# Reading a Binder Interface, One Mutation at a Time

The target is a viral NlpC/P60 domain-containing protein, from a family best known for enzymes that cut bacterial cell-wall peptides. The binder is a 74-residue helical miniprotein. The structures and binding effects below are all computed, not measured, and experiments could tell a different story.

Target sequence: MQAEEIVTLARSWIGTPYHNMAAAKGKGCDCLGLLRGVFAEVNGTLITSPSYKGRPPRISTGRETMLQAAKQYLVEAPRATRGPGVVLVFRTHPKLVAWHCGIMTNETDMVHSHSGREVYEVTLGERWEPKVVGAFKFPRIKD

Starting binder sequence: QVKVTEEQLSAFLQKELGNPEQMEAVARLAMEEYGAEELTLDQIKAVLKQVFGAMFNEKEFDSLIDRLKDFVNQ

Predicted structure:
């Protein structure tokens, strides 16, 4: 039930233009903004409050701030975990921190946002599967 | 022969792709890979393919490199 809701919500962002550090459905988001937006919709908009640490991840310090945030706000699962509603974190180059993420819609596909494209659904395939460094689930909502 | 500094590459990537701290790190990575103060467009394309290869196709890389060439010449 919750996984289906997450997938429905993630897909409702398809077509949102890319905008760095934005999280506004239909108006603009980046990969983290998409995740934050879906998380807020699932949890009843609490994440959009000022108490959410809204500072962008810092890569210049060499810290894995995206992975740290995922571990803080989501439930870490084995890296091989796949399926609807699973959040994947990617490292696109071994000398960079992990800075990309997406929300899976089924066992093989995800919705994500990156520069140059609006939010879209893609099969992980050989381009994305080797880059996965973390898998996470949304926390259960009390229902 | 167009030669590109770290500062030019960083500014260009930030303009085109956003995420200023990430793009600074990518520009620094590119210089580090070749151990040089300036890179050719071909060297830059190679590093950008390593970093962004899952996101962009060959035509999109060619377009990005052409725009970098224009950026540096202006």
């Amino acid at each position: 039930m919750q996984a289906e809701e997450i997938v429905t919500l993630a897909r409702s962002w398809i077509g949102t233009p890319y905008h760095n550090m934005a999280a506004a459905k239909g108006k603009g988001c980046d990969c983290l903004g998409l995740l934050r937006g879906v998380f807020a919709e699932v949890n009843g908009t609490l994440i959009t409050s000022p108490s959410y640490k809204g500072r962008p991840p810092r890569i210049s310090t060499g810290r894995e701030t995206m992975l740290q945030a995922a571990k803080q706000y989501l439930v870490e699962a084995p890296r091989a975990t796949r399926g609807p509603g699973v959040v994947l974190v990617f490292r696109t180059h071994p000398k960079l921190v992990a800075w990309h993420c997406g929300i899976m819609t089924n066992e093989t596909d995800m919705v994500h946002s990156h520069s140059g494209r609006e939010v879209y659904e893609v099969t992980l395939g050989e381009r994305w599967e080797p880059k996965v460094v973390g898998a996470f689930k949304f926390p259960r909502i009390k229902d | 022969q167009v030669k590109v500094t770290e500062e030019q590459l960083s500014a260009f990537l930030q303009k085109e792709l956003g995420n200023p701290e990430q793009m600074e790190a990518v520009a620094r990575l590119a210089m580090e890979e070749y151990g040089a103060e300036e890179l050719t467009l071909d060297q830059i394309k190679a590093v950008l393919k390593q970093v962004f290869g899952a996101m962009f196709n060959e035509k999109e890389f060619d377009s990005l490199i052409d725009r970098l060439k224009d950026f540096v010449n202006q």

The starting design sits mainly on two of its helices. On helix 2, Q22 rests against the target's W99, L29 covers H93, K95 and L96, and E33 forms a salt bridge with K95. On helix 3, V51 meets H93 and L96, A54 lies on R127, W128 and K131, and M55 reaches H100, H114 and W128. Q50 hydrogen-bonds to H93, and the backbone of G53 bonds to R127. Between helices 1 and 2, the loop residue N19 touches N20.

Each round changes the parent, meaning the best design so far. Before reading on in each one, try to guess the result from the old contacts.

## Round 1: E21I/E60L

E21, on helix 2, has no lasting contact with the target. E60, on helix 4, lies loosely near the target's R117. Both mutations replace an acid with a greasy side chain.

Should E21I/E60L be made, recognition of the target is predicted to deteriorate sharply, so the starting design remains the parent. The model finds no reliable placement for the variant, which leaves no new contacts to read. Losing negative charge near R117 may contribute, but the pair cannot be separated.

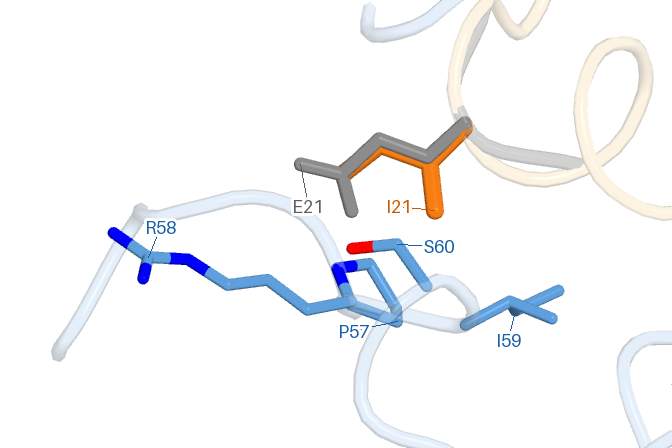
E21I laid onto the parent's pose, near the target's P57, R58, I59 and S60, with the old side chain gray, the new one orange and the target blue. These views use one predicted model apiece and draw its polar contacts as dashes; the discussion ignores those that don't recur across predictions.

## Round 2: L29K

L29 sits in the middle of helix 2, against the target's H93, K95 and L96. The mutation puts a positive charge there.

Looking at L29K, the predicted binding verdict is strongly unfavorable, and the parent stays. No trustworthy pose emerges. A likely reason is that lysine gives up greasy contact with L96 and brings its charge close to K95, which carries the same one.

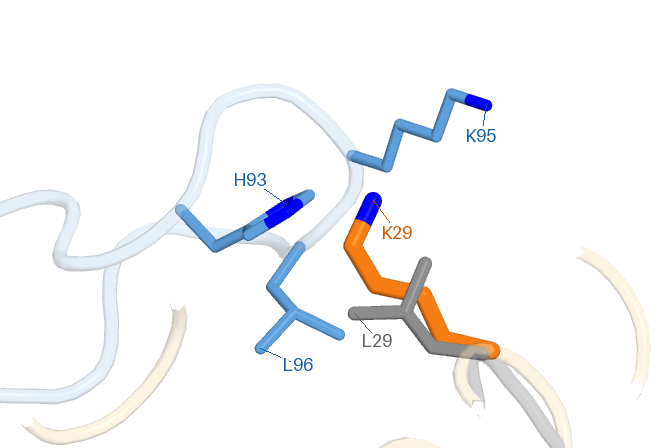
L29K laid onto the parent's pose, beside target residues H93, K95 and L96.

## Round 3: Q22M

Q22, near the start of helix 2, lies against the target's W99. Methionine is similar in length but nonpolar.

When you put Q22M into the binder, predicted affinity for the target rises, and this variant becomes the new parent. M22 keeps W99 and adds L96, while M55 now reaches W99 too. Presumably a nonpolar side chain suits this greasy patch better than a polar amide.

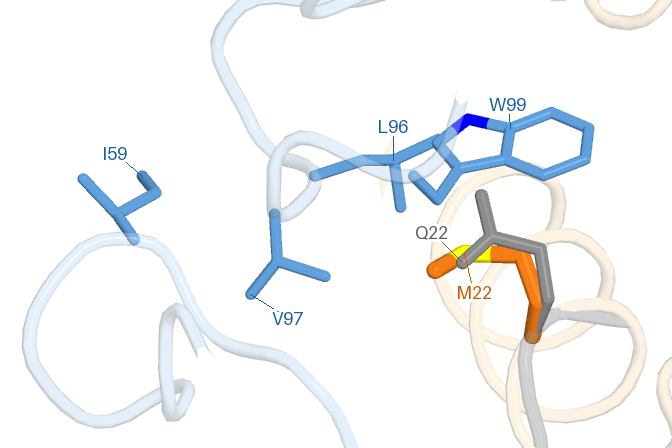
Q22M beside target residues I59, L96, V97 and W99.

## Round 4: E21R

In the new parent, E21 only grazes the target's P57. This mutation reverses its charge.

Our calculations indicate that E21R strongly disfavors complex formation with the target, so the parent is kept. The model cannot settle on a pose. With so little contact to lose, the old interface does not explain the size of the drop; the target's R58, next to P57, may make a positive charge unwelcome.

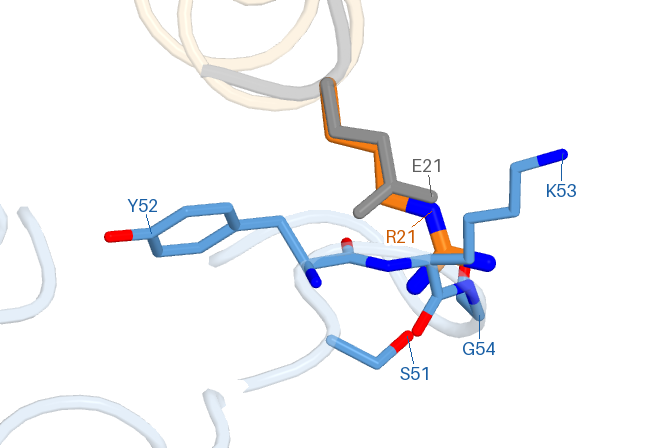
E21R laid onto the parent's pose, with target residues S51, Y52, K53 and G54.

## Round 5: E33L/M55L

E33, on helix 2, is now only loosely in touch with the target's K95. M55, on helix 3, is far more engaged, covering W99, H100, H114 and W128. Both become leucine.

The E33L/M55L substitution is predicted to reduce affinity for the target greatly, and the parent does not change. There is no dependable pose to inspect. Leucine removes a charge that could attract K95 and also changes the shape at 55, but this round cannot say which matters more.

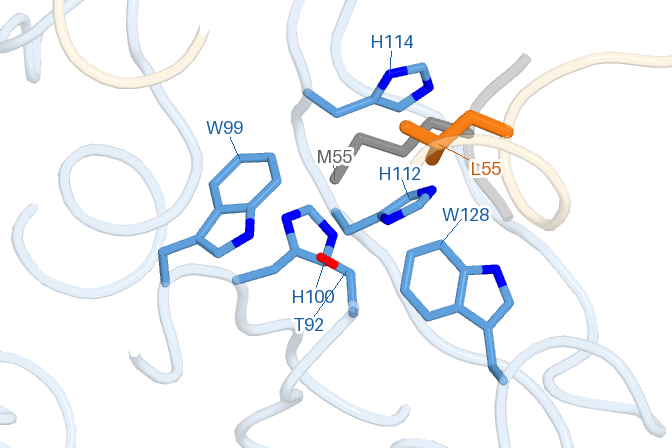
M55L, from the double mutant, near target residues T92, W99, H100, H112, H114 and W128.

## Round 6: M55A

Here M55 changes alone. Its long side chain touches the target's W99, H100, H114 and W128, and alanine cuts it back to a single methyl group.

Should M55A be made, recognition of the target is expected to deteriorate severely, and the parent carries on. The variant gets no reliable placement. Alanine is probably too small to fill the space between these aromatic residues.

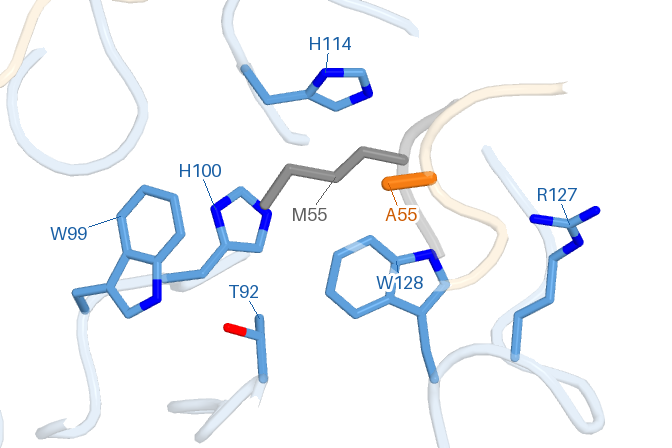
M55A laid onto the parent's pose, among target residues T92, W99, H100, H114, R127 and W128.

## Round 7: L29I

L29 still covers the target's H93, K95 and L96. Isoleucine has the same size and greasiness but branches closer to the backbone.

Looking at L29I, the predicted verdict is unfavorable, though less drastically than for L29K, and the parent remains. I29 keeps K95 and L96 but loses H93, and V51 lets go of L96. The altered branching probably fits this surface less well.

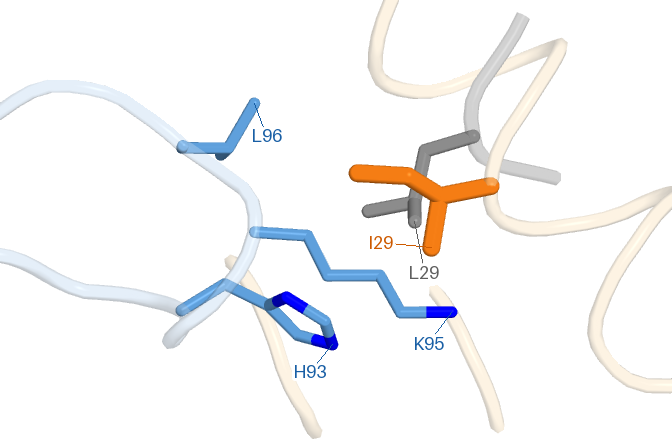
L29I against target residues H93, K95 and L96.

## Round 8: A25K/E33K

A25, on helix 2, brushes the target's L96, and E33 lies loosely by K95. Both mutations introduce lysine.

When you put A25K/E33K into the binder, predicted affinity for the target falls steeply, so neither mutation is carried forward. The model offers no pose it can stand behind. Extra positive charge near K95 is a plausible problem, although the two changes cannot be told apart.

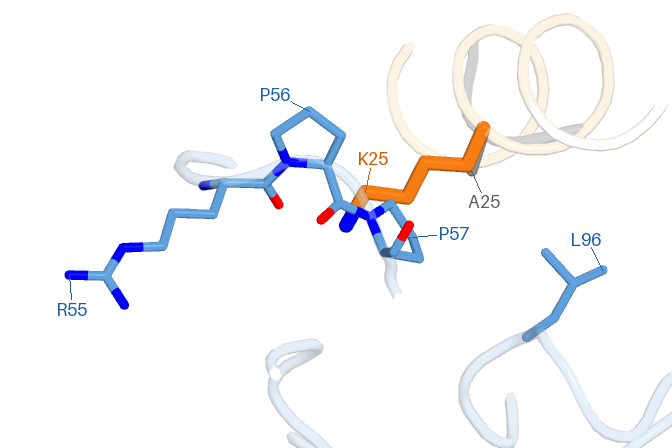
A25K laid onto the parent's pose, near target residues R55, P56, P57 and L96.

## Round 9: E21L/F56S

E21 grazes the target's P57. F56, in the loop after helix 3, covers H114 and S115. One mutation adds a greasy side chain, and the other removes an aromatic ring.

Our calculations indicate that E21L/F56S strongly disfavors complex formation with the target, and the parent holds its place. Again the pose is unreliable. Serine is too small to replace phenylalanine's contact, which may be part of the loss, alongside whatever E21L does.

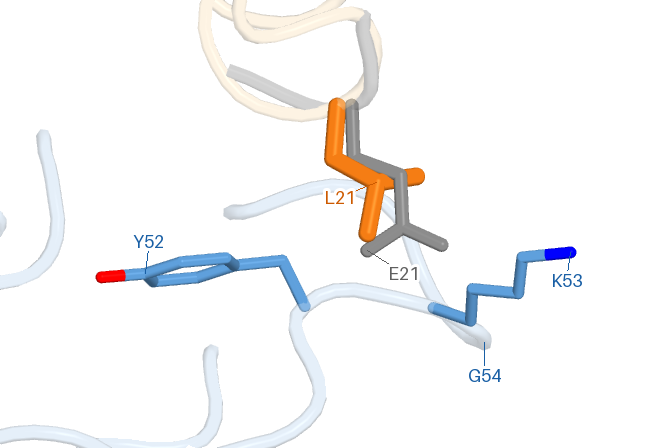
E21L laid onto the parent's pose, near target residues Y52, K53 and G54.

## Round 10: M55E

M55 touches the target's W99, H100, H114 and W128. Glutamate is also fairly long, but it is charged.

The M55E substitution is predicted to reduce affinity for the target by a large margin, leaving the parent as it was. This time there are contacts to compare. E55 keeps H114 and W128, and its backbone bonds to R117, but W99 and H100 are lost. So are G53's backbone bond to R127 and F56's contacts with H114 and S115. A charge is probably a poor match for this largely aromatic pocket.

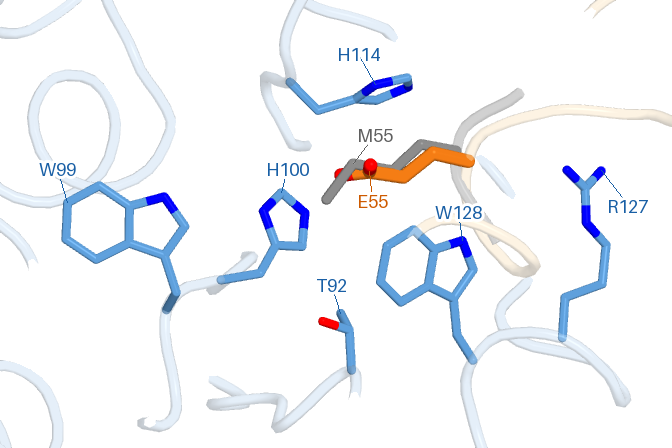
M55E among target residues T92, W99, H100, H114, R127 and W128.

## Round 11: M55L

Now leucine is tested at 55 by itself, where M55 meets the target's W99, H100, H114 and W128.

Should M55L be made, recognition of the target is predicted to deteriorate badly, and M55 stays in the parent. L55 holds H114 and W128 but loses W99 and H100, while F56 loses H114 and S115. Being greasy is evidently not enough in the model; leucine's shorter reach is the likely weakness.

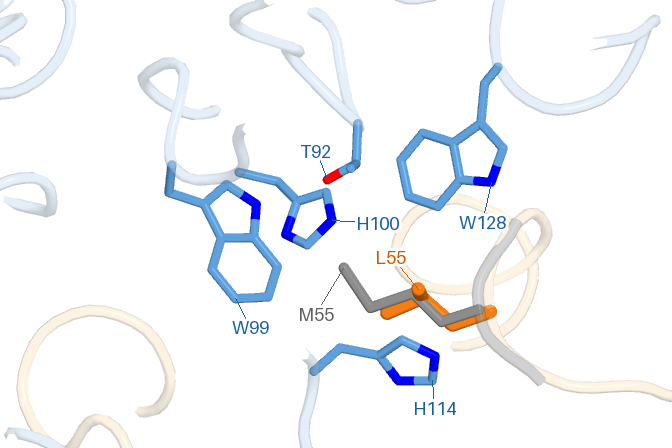
M55L beside target residues T92, W99, H100, H114 and W128.

## Round 12: A54Q

A54, on helix 3, lies on the target's R127, W128 and K131. Glutamine is much larger and polar.

Looking at A54Q, the predicted verdict is strongly unfavorable, so the parent is unchanged. Yet Q54 keeps all three contacts and gains a backbone hydrogen bond to R127. The only listed loss is F56's contact with H114, which hardly accounts for so large a drop. Crowding by the bulkier side chain is possible.

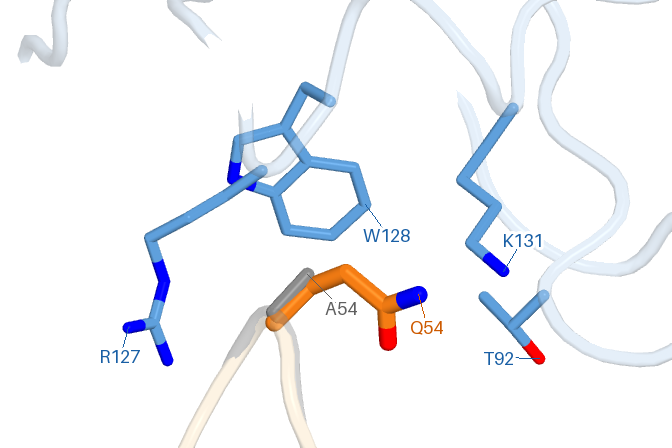
A54Q near target residues T92, R127, W128 and K131.

## Round 13: E21G

E21, with its slight touch on the target's P57, now loses its side chain altogether.

When you put E21G into the binder, predicted affinity for the target falls heavily, and E21 is retained. No steady pose appears. Glycine removes the negative charge and also tends to loosen helices, so either effect could be involved.

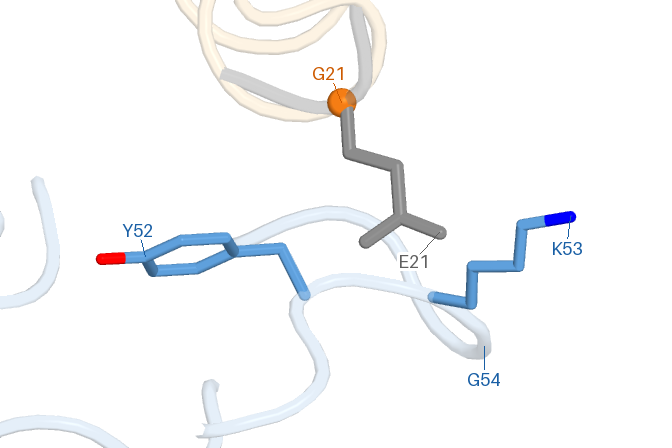
E21G laid onto the parent's pose, near target residues Y52, K53 and G54.

## Round 14: M22D

M22, which arrived in round 3, covers the target's L96 and W99. Aspartate is shorter and negatively charged.

Our calculations indicate that M22D strongly disfavors complex formation with the target, and the parent keeps its methionine. The pose is too uncertain to read. A charged side chain most likely sits poorly against a leucine and a tryptophan.

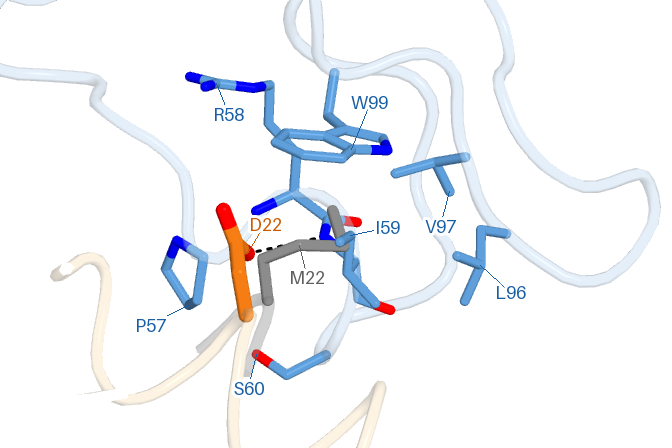
M22D near target residues P57, R58, I59, S60, L96, V97 and W99.

## Round 15: L17I/N19F

L17, at the end of helix 1, touches the target's S115. N19, in the loop, bonds to N20 through its backbone. The first mutation is a subtle change of shape; the second swaps a polar side chain for an aromatic one.

The L17I/N19F substitution is predicted to enhance affinity for the target, and the double mutant becomes the new parent. I17 keeps S115, adds W99 and gains a backbone hydrogen bond to Y18. F19 keeps its backbone bond and now covers D30, I59 and W99. Elsewhere, A25 meets T61, and A54's backbone bonds to R127. The added nonpolar contact around W99 probably helps, but the two mutations' shares are unknown.

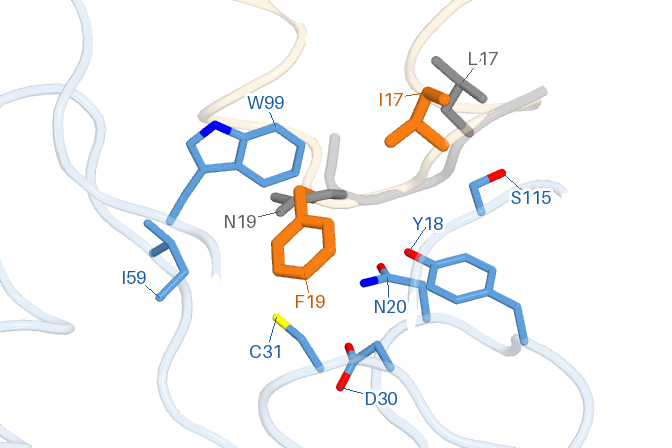
L17I and N19F among target residues Y18, N20, D30, C31, I59, W99 and S115.

## Round 16: E21Y/V51I

In this parent, E21 forms a salt bridge with the target's R58. V51, on helix 3, covers H93 and L96, and its backbone bonds to T92.

Should E21Y/V51I be made, recognition of the target is predicted to deteriorate markedly, so the parent stands. Y21 still lies on R58, but without the salt bridge. I51 keeps every contact V51 had, while Q50 loses its hydrogen bond to H93. The lost charge pairing is a reasonable suspect, though V51I is not cleared.

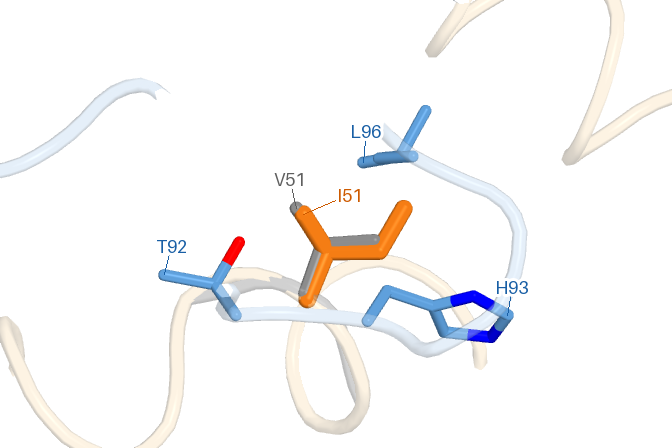
V51I beside target residues T92, H93 and L96.

## Round 17: F19Y

F19 covers the target's D30, I59 and W99, with a backbone bond to N20. Tyrosine keeps the ring and adds a hydroxyl group.

Looking at F19Y, the predicted verdict is unfavorable, and phenylalanine stays in the parent. Y19 gains a hydrogen bond to D30 and contact with N20, but loses I59. The extra bond apparently does not repay the cost of placing a more polar ring here.

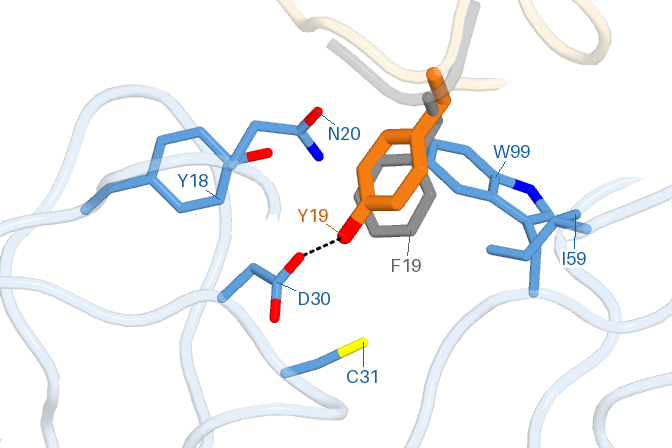
F19Y near target residues Y18, N20, D30, C31, I59 and W99.

## Round 18: F56Y/E60Y

F56 covers the target's H114 and S115, and E60 now forms a salt bridge with R117. Both become tyrosine.

When you put F56Y/E60Y into the binder, predicted affinity for the target falls sharply, and the parent is kept. Y56 has no lasting contact, and Y60 lies on S115 and G116 instead of pairing with R117. E16's backbone bond to S115 disappears, as do I17's contacts with W99 and S115. Losing the charge pair may hurt, but the mutations' effects remain entangled.

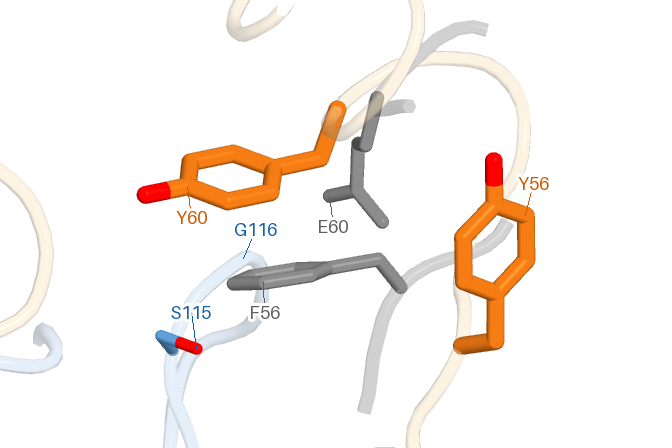
F56Y and E60Y, with the old binder laid onto the new pose, near target residues S115 and G116.

## Round 19: L29A/M55L

L29 covers the target's H93, K95 and L96; M55 covers W99, H100, H114 and W128. Both mutations trim or reshape a greasy side chain.

Our calculations indicate that L29A/M55L strongly disfavors complex formation with the target, and the parent is retained. The model gives no reliable pose. Less nonpolar contact is the likely theme, with M55L already predicted to be harmful alone.

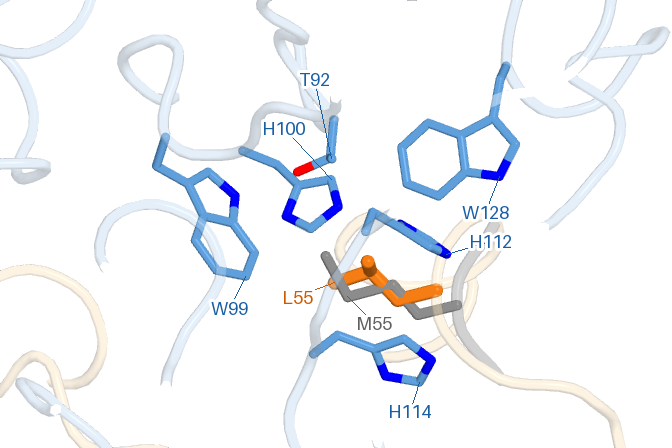
M55L, from the double mutant, near target residues T92, W99, H100, H112, H114 and W128.

## The Best Design

The overall best is the parent from round 15: the starting design plus L17I, N19F and Q22M. Its predicted binding is far better than the starting design's.

Final binder sequence: QVKVTEEQLSAFLQKEIGFPEMMEAVARLAMEEYGAEELTLDQIKAVLKQVFGAMFNEKEFDSLIDRLKDFVNQ

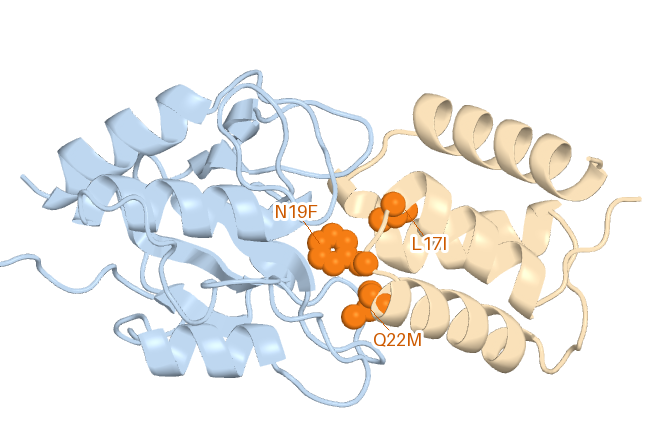
The whole final complex, with the target pale blue, the binder pale orange, and the side chains that differ from the start shown as orange spheres.

## What This Target Wants from a Binder

The predictions favor a nonpolar surface built around the target's W99. Position 22 wants a long, greasy side chain: methionine beats glutamine, and aspartate does badly. Position 19 favors phenylalanine, with tyrosine a step down. I17 belongs to the same improvement, but its own share is untested.

Position 55 wants methionine, whose length and flexibility suit the surface formed by W99, H100, H114 and W128. Alanine, leucine and glutamate are all predicted to be much worse. Position 29 wants leucine: isoleucine loses some ground, and lysine loses far more. Position 54 favors a small alanine over glutamine, though the contacts don't fully show why.

Around this core, the predictions favor acids facing the target's basic residues. E21 pairs with R58, and every replacement tried there fares much worse, although only arginine and glycine were tested alone. E60 opposite R117 and E33 near K95 follow the same logic, but changes there always came with others. So did those at F56, A25 and V51, which makes keeping them the cautious choice rather than a proven need.

What to avoid, then, is charge against the greasy patch, extra lysines near K95, and trimming the side chains that fill the space around W99.